The target is a DUF1033 family protein from Sporosarcina: MYEVIYMKADYEPWWMFEGWEEMVRLRQSFEELEEAIAFANSIMDEMRGCFSKEKTRKEAFTAFWNPGESTYCDGCDDDMQLYHGVFMLHDKKPFCFVKEK

The starting binder is a 126-residue nanobody: EVQLVESGGGLVQPGGSLRLSCAASGRTGGIIGMAWYRQAPGKGRELVAGIITKDYTAYADSVKGRFTISRDNAKNTLYLQMNSLRPEDTAVYYCAAGSYLTNLESLRREESYDYWGQGTLVTVSS

Predicted structure:
């Protein structure tokens, strides 16, 4: 089973810090890989229309952000950069689906 | 906080068309899904259409083929193109936005939407 994850956090998605599941904004399951890839690519295409920065790590995780979009961190008494992360899980593990072309 | 403002409602004859707009402002970076709901006099609020991306939309059966939902992320604006309008489409139309969707079916669930506009009236009458 393939799952497409969109998360919004004050760190990039490839860190997967403990508790990352609470930052998830969308988690959609698919039986077929082709459907999961199509959904993930549709999300990322929308993100490219909204965000000026993009980085992919480990062929699995993509972060989108606009410099200065932030959230207040109570523990830091400061604003933290927000990142919009897209990645896929296969059987609960990160799945490499981002290809360079 | 997100603010949603609808426009484009009005009086139209059966068979006519209208295009509704919903401008989103405020802290919009957390919105993942948007929708149009409508409420006719004496009835509950019902889904009309929802959208995550141009390729992932949902429609109520009663409007499928006649209405098209779309979204301009650069303008933070949601649209509803309404064609072949019928008297039963008469309602107040509400824009809704949500920052959490557990899955695609959550587009159809009213509790998925945290922010609501004040509504725009559409009247379809001879």
């Amino acid at each position: 089973m393939y799952e497409v994850i969109y998360m919004k956090a004050d760190y990039e998605p490839w860190w997967m810090f403990e508790g990352w599941e609470e930052m998830v904004r969308l988690r959609q399951s698919f039986e077929e890989l082709e459907e999961a890839i199509a959904f993930a690519n549709s999300i990322m295409d929308e993100m490219r229309g909204c965000f000026s920065k993009e980085k992919t790590r480990k062929e699995a995780f993509t972060a989108f952000w606009n410099p200065g979009e932030s959230t207040y961190c109570d523990g830091c008494d400061d604003d933290m950069q927000l990142y919009h992360g897209v990645f896929m899980l296969h059987d609960k593990k990160p799945f490499c689906f981002v290809k360079e072309k | 906080e997100v603010q949603l403002v609808e426009s484009g409602g009005g009086l139209v004859q059966p068979g006519g068309s209208l295009r509704l707009s919903c401008a989103a402002s405020g802290r919009t970076g957390g919105i993942i899904g948007m929708a149009w709901y409508r409420q006719a006099p004496g009835k509950g609020r019902e889904l009309v259409a929802g959208i995550i991306t141009k390729d992932y939309t949902a429609y109520a059966d009663s409007v499928k083929g006649r209405f098209t939902i779309s979204r301009d992320n650069a303008k933070n604006t949601l649209y509803l193109q309404m064609n072949s309008l019928r008297p039963e489409d008469t309602a107040v139309y509400y824009c809704a936005a949500g920052s959490y969707l557990t899955n695609l079916e959550s587009l159809r669930r009213e509790e998925s939407y945290d922010y609501w506009g004040q509504g725009t009236l559409v009247t379809v009458s001879s």

The site spans a target helix carrying Phe39, Ser42, Ile43 and Glu46, and a strand running through Arg25 to Gln28. The nanobody sets its CDR2 loop against the helix and CDR3 along the strand, while Ile32 in CDR1 rests on target Tyr6 and Leu26. Residues are numbered sequentially along each chain, not by an antibody scheme.

All structures and binding effects here come from computation rather than measurement. Each variant makes one substitution in the current lead, the best design so far.

## Variant 1: position 53

Binder Thr53 hydrogen-bonds to target Ser42 and nestles against Ser42, Ile43 and Glu46. What does changing threonine 53 to asparagine do to target engagement?

Result: Engagement is predicted to weaken. The variant cannot be placed reliably on the target, so its contacts offer no explanation.

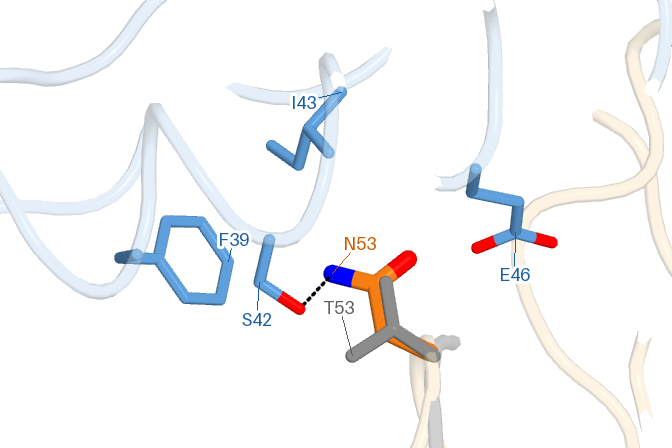
Threonine 53 to asparagine, with the old side chain gray, the new one orange, and target Phe39, Ser42, Ile43 and Glu46 blue. The close-ups each come from a single predicted structure, whose polar contacts are dashed; some don't hold up in repeat predictions, and the text doesn't count them.

## Variant 2: position 100

In CDR3, Tyr100 lies against target Arg25. How does affinity compare if we change tyrosine 100 to tryptophan?

Result: Predicted affinity is comparable, and the lead stays. Tryptophan rests on the same arginine, so the larger ring apparently adds little.

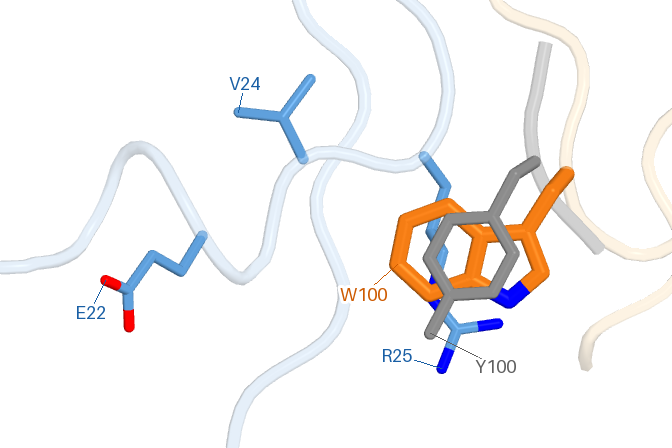
Tyrosine 100 to tryptophan, beside target Glu22, Val24 and Arg25.

## Variant 3: position 29

Gly29 in CDR1 only grazes target Tyr6, Glu69 and His84. Should we worry about changing glycine 29 to serine?

Result: No, predicted binding improves, and this becomes the current lead. Serine meets target Phe51 and hydrogen-bonds to Glu69. A side chain here probably reaches surface that glycine cannot.

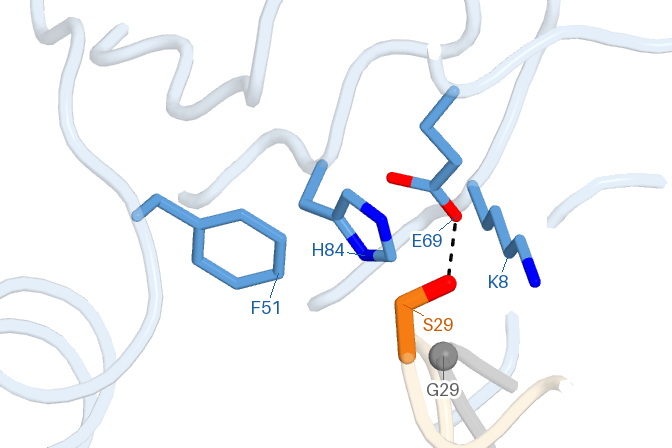
Glycine 29 to serine, among target Lys8, Phe51, Glu69 and His84.

## Variant 4: position 56

Tyr56 in CDR2 leans on target Phe39 and Ser42 and hydrogen-bonds to the Phe39 backbone. Is the effect of tyrosine 56 to leucine positive, negative or null?

Result: The computed effect is strongly negative. No dependable bound structure emerges, but losing both the ring and its hydroxyl is a plausible cause.

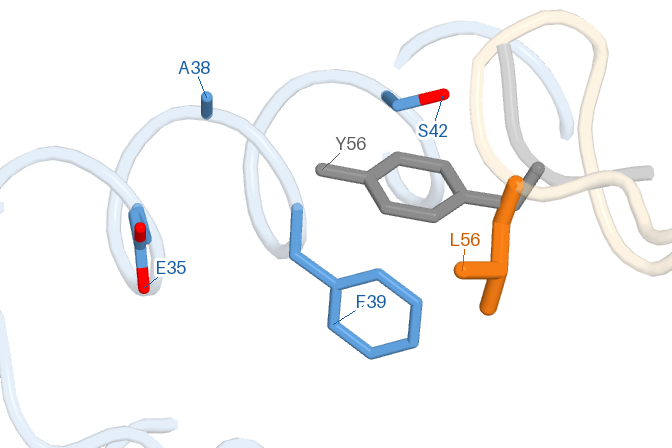
Tyrosine 56 to leucine, near target Glu35, Ala38, Phe39 and Ser42.

## Variant 5: position 102

Thr102 in CDR3 makes only glancing contact with target Arg27. Does changing threonine 102 to glycine raise binding?

Result: It is predicted to, and Gly102 joins Ser29 in the current lead. Its backbone hydrogen-bonds to the backbones of target Arg25 and Arg27. Glycine's flexibility probably lets the loop pair with the strand.

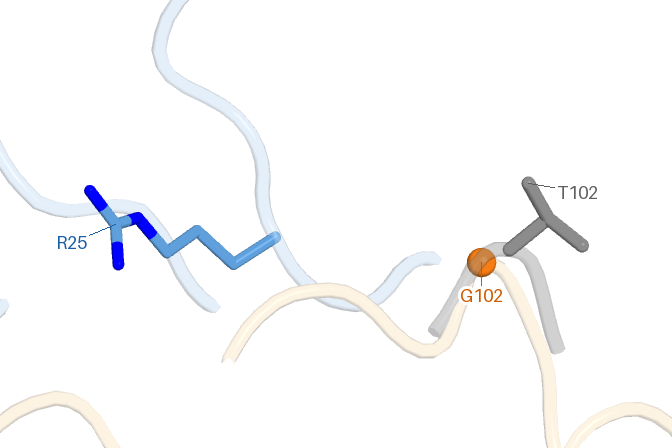
Threonine 102 to glycine, beside target Arg25.

## Variant 6: position 56

Binder Tyr56 still touches target Phe39 and Ser42 and bonds to the Phe39 backbone. What happens to engagement on changing tyrosine 56 to valine?

Result: Modelled engagement is far weaker. Valine touches Phe39 but loses the hydrogen bond and the Ser42 contact, suggesting that a small hydrophobic group is not enough.

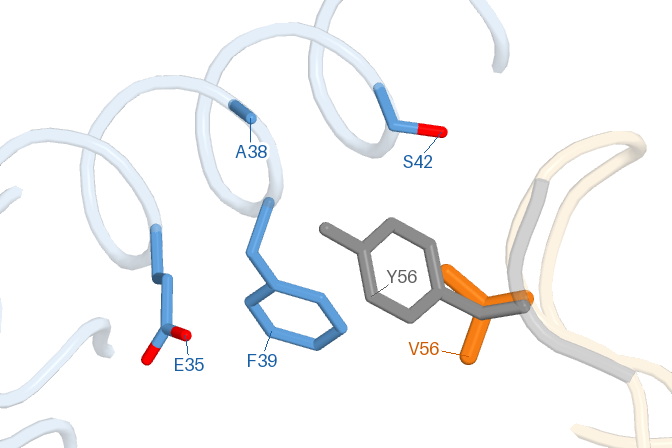
Tyrosine 56 to valine, near target Glu35, Ala38, Phe39 and Ser42.

## Variant 7: position 99

In the current lead, Ser99 just brushes target Arg25. How does a version differing only by serine 99 to asparagine compare?

Result: Expected affinity is roughly unchanged, so serine stays. Asparagine hydrogen-bonds to Arg25 through its backbone, as serine does in the starting design, so the new side chain seems to contribute little.

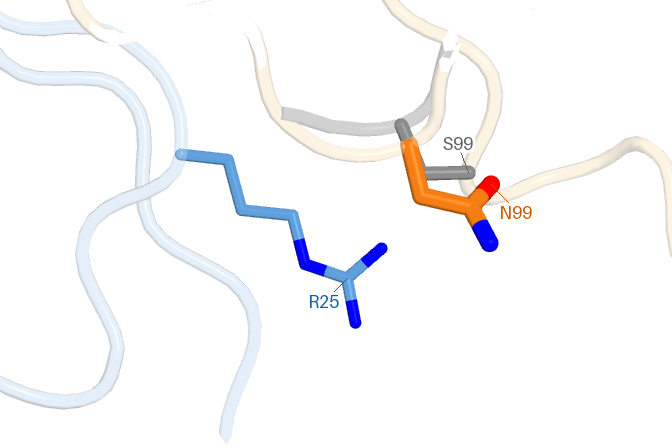
Serine 99 to asparagine, beside target Arg25.

## Variant 8: position 53

Binder Thr53 sits against target Ser42, Ile43 and Glu46, hydrogen-bonded to the serine. Is changing threonine 53 to valine cause for concern?

Result: Yes, binding is predicted to worsen. Valine has threonine's shape and keeps the packing, but lacks the hydroxyl. The bond to Ser42 disappears, as does one from binder Asp55. These losses apparently outweigh new contacts from binder Ile52 and Asn73 to target Leu26 and Glu46, respectively.

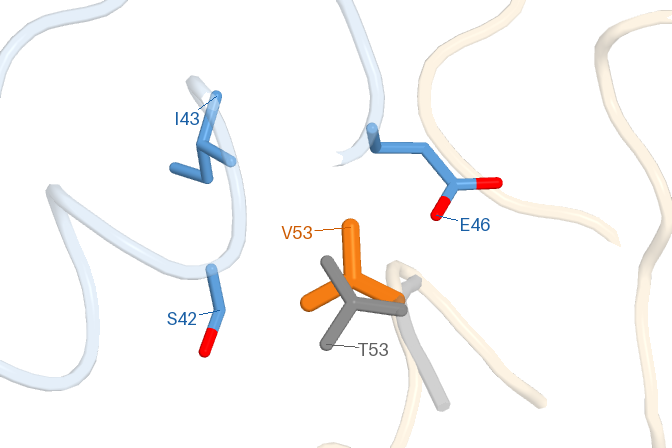
Threonine 53 to valine, with target Ser42, Ile43 and Glu46.

## Variant 9: position 102

Binder Gly102 pairs backbone to backbone with target Arg25 and Arg27. Is glycine 102 to aspartate positive, negative or neutral for affinity?

Result: Negative, by prediction. Aspartate loses the pairing and only skims target Leu26 and Arg27. An acid near arginines looks attractive, but backbone fit seems to matter more.

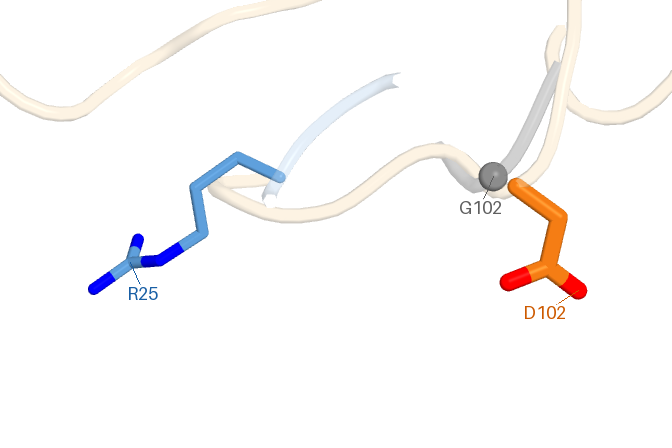
Glycine 102 to aspartate, beside target Arg25.

## Variant 10: position 104

Leu104 in CDR3 contacts target Gln28 and Phe39, and its backbone hydrogen-bonds to Gln28. Does changing leucine 104 to glutamine strengthen binding?

Result: No, computed binding is flat, and the lead stands. Glutamine keeps the same contacts, suggesting this position need not be strictly hydrophobic.

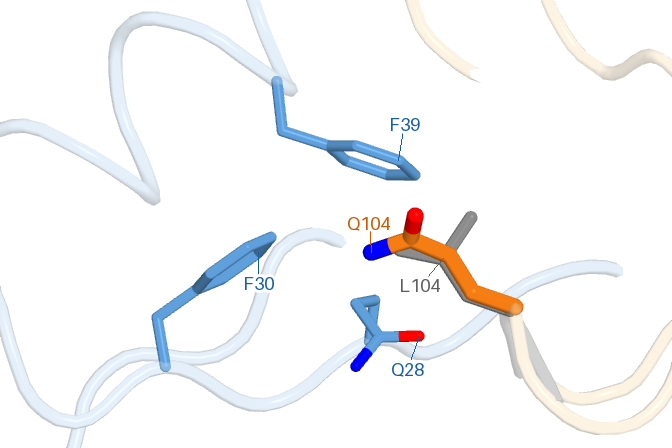
Leucine 104 to glutamine, with target Gln28, Phe30 and Phe39.

## Variant 11: position 29

Binder Ser29 touches target Phe51 and hydrogen-bonds to Glu69. What follows for engagement from changing serine 29 to leucine?

Result: Little change is predicted, and serine stays. Leucine lies against both Phe51 and Glu69, so added packing may make up for the lost hydrogen bond.

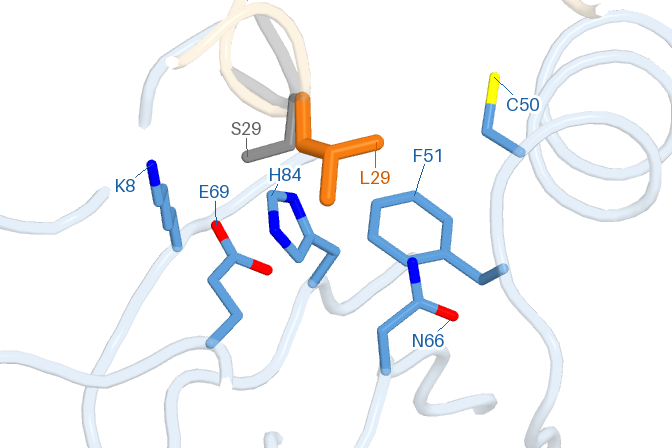
Serine 29 to leucine, among target Lys8, Phe51, Glu69 and His84.

## Variant 12: position 53

Binder Thr53 bonds to target Ser42 and also reaches Ile43 and Glu46. Where does affinity land after changing threonine 53 to alanine?

Result: Predicted affinity is lower. Alanine keeps only a packing contact with Ser42, probably because it is short and has no hydroxyl. Binder Asp55 also loses its bond to Ser42, and binder Asn73 shifts its packing from target Cys50 to Glu46. A new salt bridge from binder Arg71 to Glu46 does not compensate.

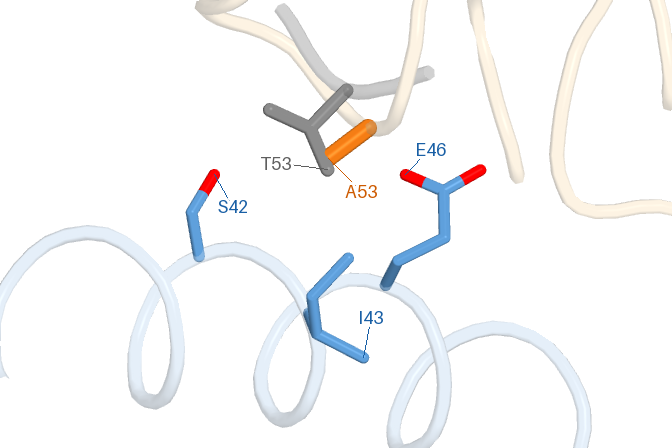
Threonine 53 to alanine, with target Ser42, Ile43 and Glu46.

## Variant 13: position 104

Binder Leu104 rests on target Gln28 and Phe39, its backbone bonded to Gln28. Might changing leucine 104 to tyrosine wreck binding?

Result: No, it is expected to enhance it, and Tyr104 enters the current lead. Tyrosine keeps the Gln28 interactions and gives up Phe39, while binder Leu101 gains contact with target Leu26. The benefit may be indirect, through better seating of CDR3.

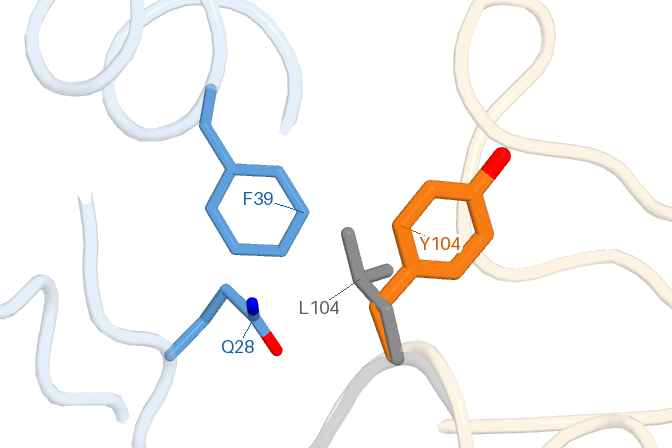
Leucine 104 to tyrosine, with target Gln28 and Phe39.

## Variant 14: position 56

Binder Tyr56 lies across target Phe39 and Ser42, bonded to the helix backbone. Which way, if any, does tyrosine 56 to methionine move affinity?

Result: Sharply down, in the prediction. There is no trustworthy pose to inspect, though a flexible chain presumably cannot replace a rigid, hydroxyl-tipped ring.

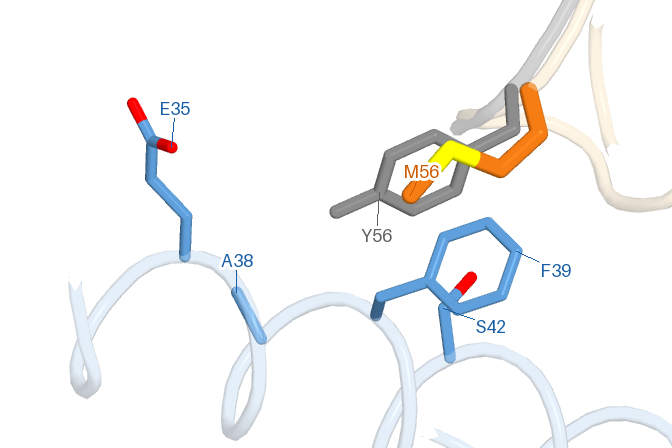
Tyrosine 56 to methionine, near target Glu35, Ala38, Phe39 and Ser42.

## Variant 15: position 53

The current lead now carries Ser29, Gly102 and Tyr104, and its Thr53 still bonds to target Ser42 and touches Ser42, Ile43 and Glu46. Does threonine 53 to asparagine raise binding in this setting?

Result: No, it greatly lowers predicted binding. Asparagine keeps the hydrogen bond and touches Ile43 and Glu46, but no longer fits against Ser42. Binder Gly30 also loses its backbone bond to target Arg25. Hydrogen bonding without threonine's shape seems insufficient.

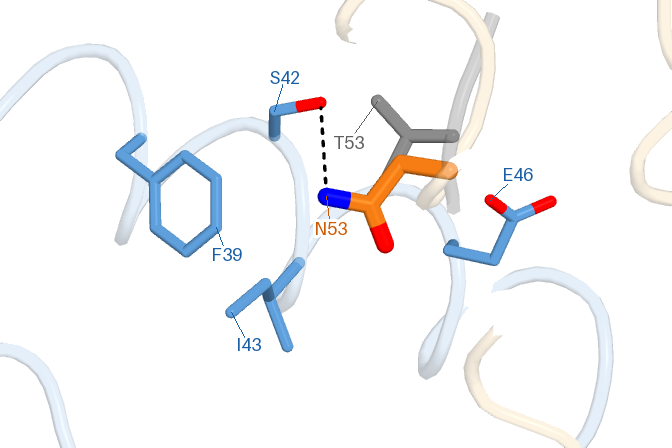
Threonine 53 to asparagine, with target Phe39, Ser42, Ile43 and Glu46.

## Variant 16: position 99

Binder Ser99 has scant contact with target Arg25. What would you predict for engagement after changing serine 99 to arginine?

Result: Computed engagement holds steady, and serine stays. Arginine presses against Arg25, bringing like charges together, while binder Ser29 gains hydrogen bonds to target Lys8 and His84. The gains and the repulsion may cancel.

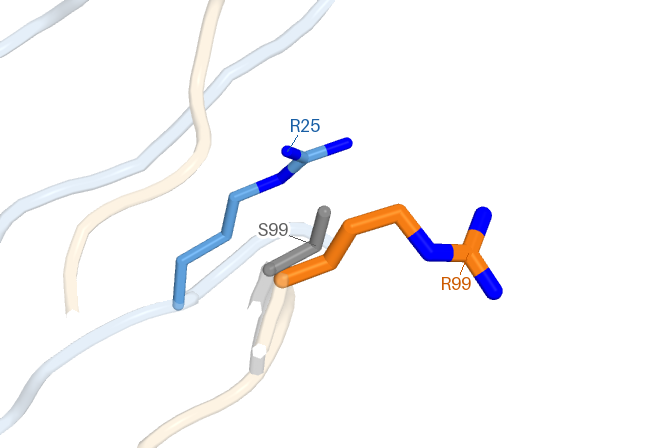
Serine 99 to arginine, beside target Arg25.

## Variant 17: position 100

Binder Tyr100 rests on target Arg25. Imagine changing only tyrosine 100 to phenylalanine: how does affinity compare?

Result: Modelled affinity is about the same, so the lead is unchanged. Phenylalanine keeps the Arg25 contact, suggesting the hydroxyl is dispensable here.

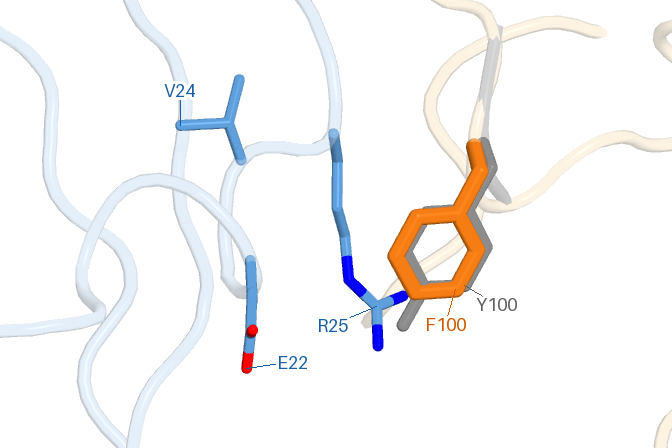
Tyrosine 100 to phenylalanine, beside target Glu22, Val24 and Arg25.

## Variant 18: position 54

Lys54 in CDR2 hardly reaches target Glu46. Should changing lysine 54 to leucine worry us?

Result: Yes, binding is expected to suffer. Leucine is just as peripheral, and binder Arg27 gains a hydrogen bond to the backbone of target Ser70, so the contacts do not explain the drop. Lost long-range attraction between lysine and Glu46 is one possibility.

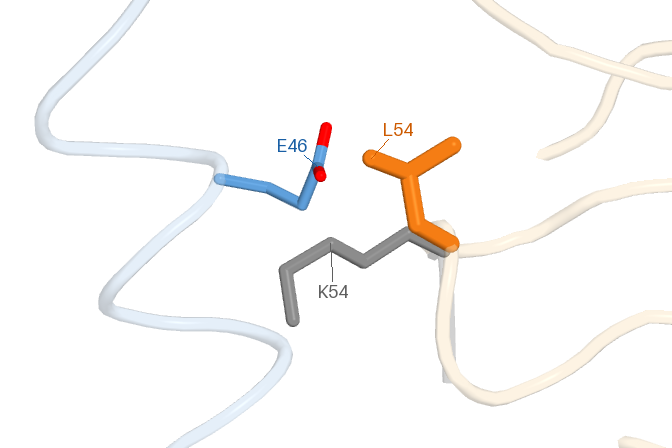
Lysine 54 to leucine, near target Glu46.

## Variant 19: position 53

Binder Thr53 retains its bond to target Ser42 and its fit against Ser42, Ile43 and Glu46. With Tyr104 now in the lead, is threonine 53 to valine positive, negative or null?

Result: The predicted effect is strongly negative. Valine keeps the packing and adds target Phe39, but neither it nor binder Asp55 bonds to Ser42. Binder Gly30 loses its bond to target Arg25, and binder Leu101 its contact with target Leu26. Removing the hydroxyl may unsettle the wider interface.

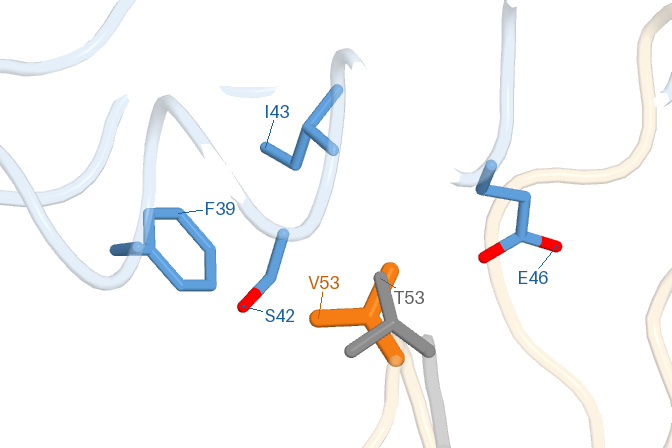
Threonine 53 to valine, with target Phe39, Ser42, Ile43 and Glu46.

## What this target wants

The best design overall is variant 13: EVQLVESGGGLVQPGGSLRLSCAASGRTSGIIGMAWYRQAPGKGRELVAGIITKDYTAYADSVKGRFTISRDNAKNTLYLQMNSLRPEDTAVYYCAAGSYLGNYESLRREESYDYWGQGTLVTVSS

It combines glycine 29 to serine, threonine 102 to glycine and leucine 104 to tyrosine. Its interface is modelled with confidence, and it is predicted to bind far better than the start.

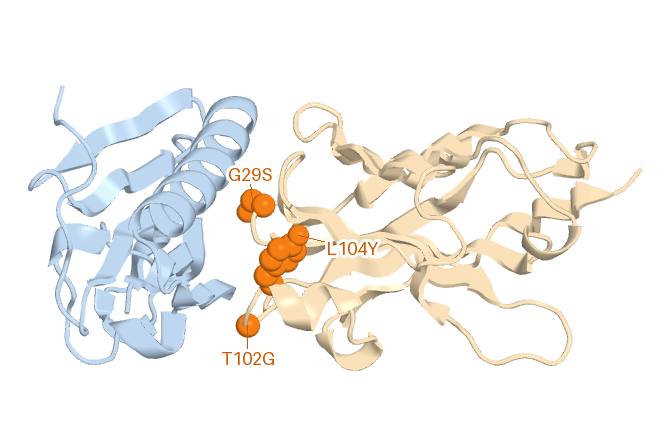
The final complex, with the target pale blue, the binder pale orange, and the side chains that differ from the start as orange spheres.

At the target helix, the predictions favor binder Thr53 and Tyr56, each combining close packing with a hydrogen bond, to target Ser42 and the Phe39 backbone respectively. Every replacement tried at either position fares worse. Binder Asp55 and Asn73 add bonds to the same helix.

Along the target strand, they favor backbone pairing through binder Leu101 and a flexible Gly102, with Tyr104 against target Gln28. Binder position 29 benefits from a side chain that reaches target Phe51 and Glu69, whether serine or leucine. Position 100 accepts each aromatic ring tried against target Arg25, and position 99 tolerates serine, asparagine or arginine.

The predictions argue against giving up either the hydroxyl or the shape of binder Thr53, replacing Tyr56 with a nonaromatic hydrophobic residue, putting threonine or aspartate at position 102, or trading Lys54 for leucine.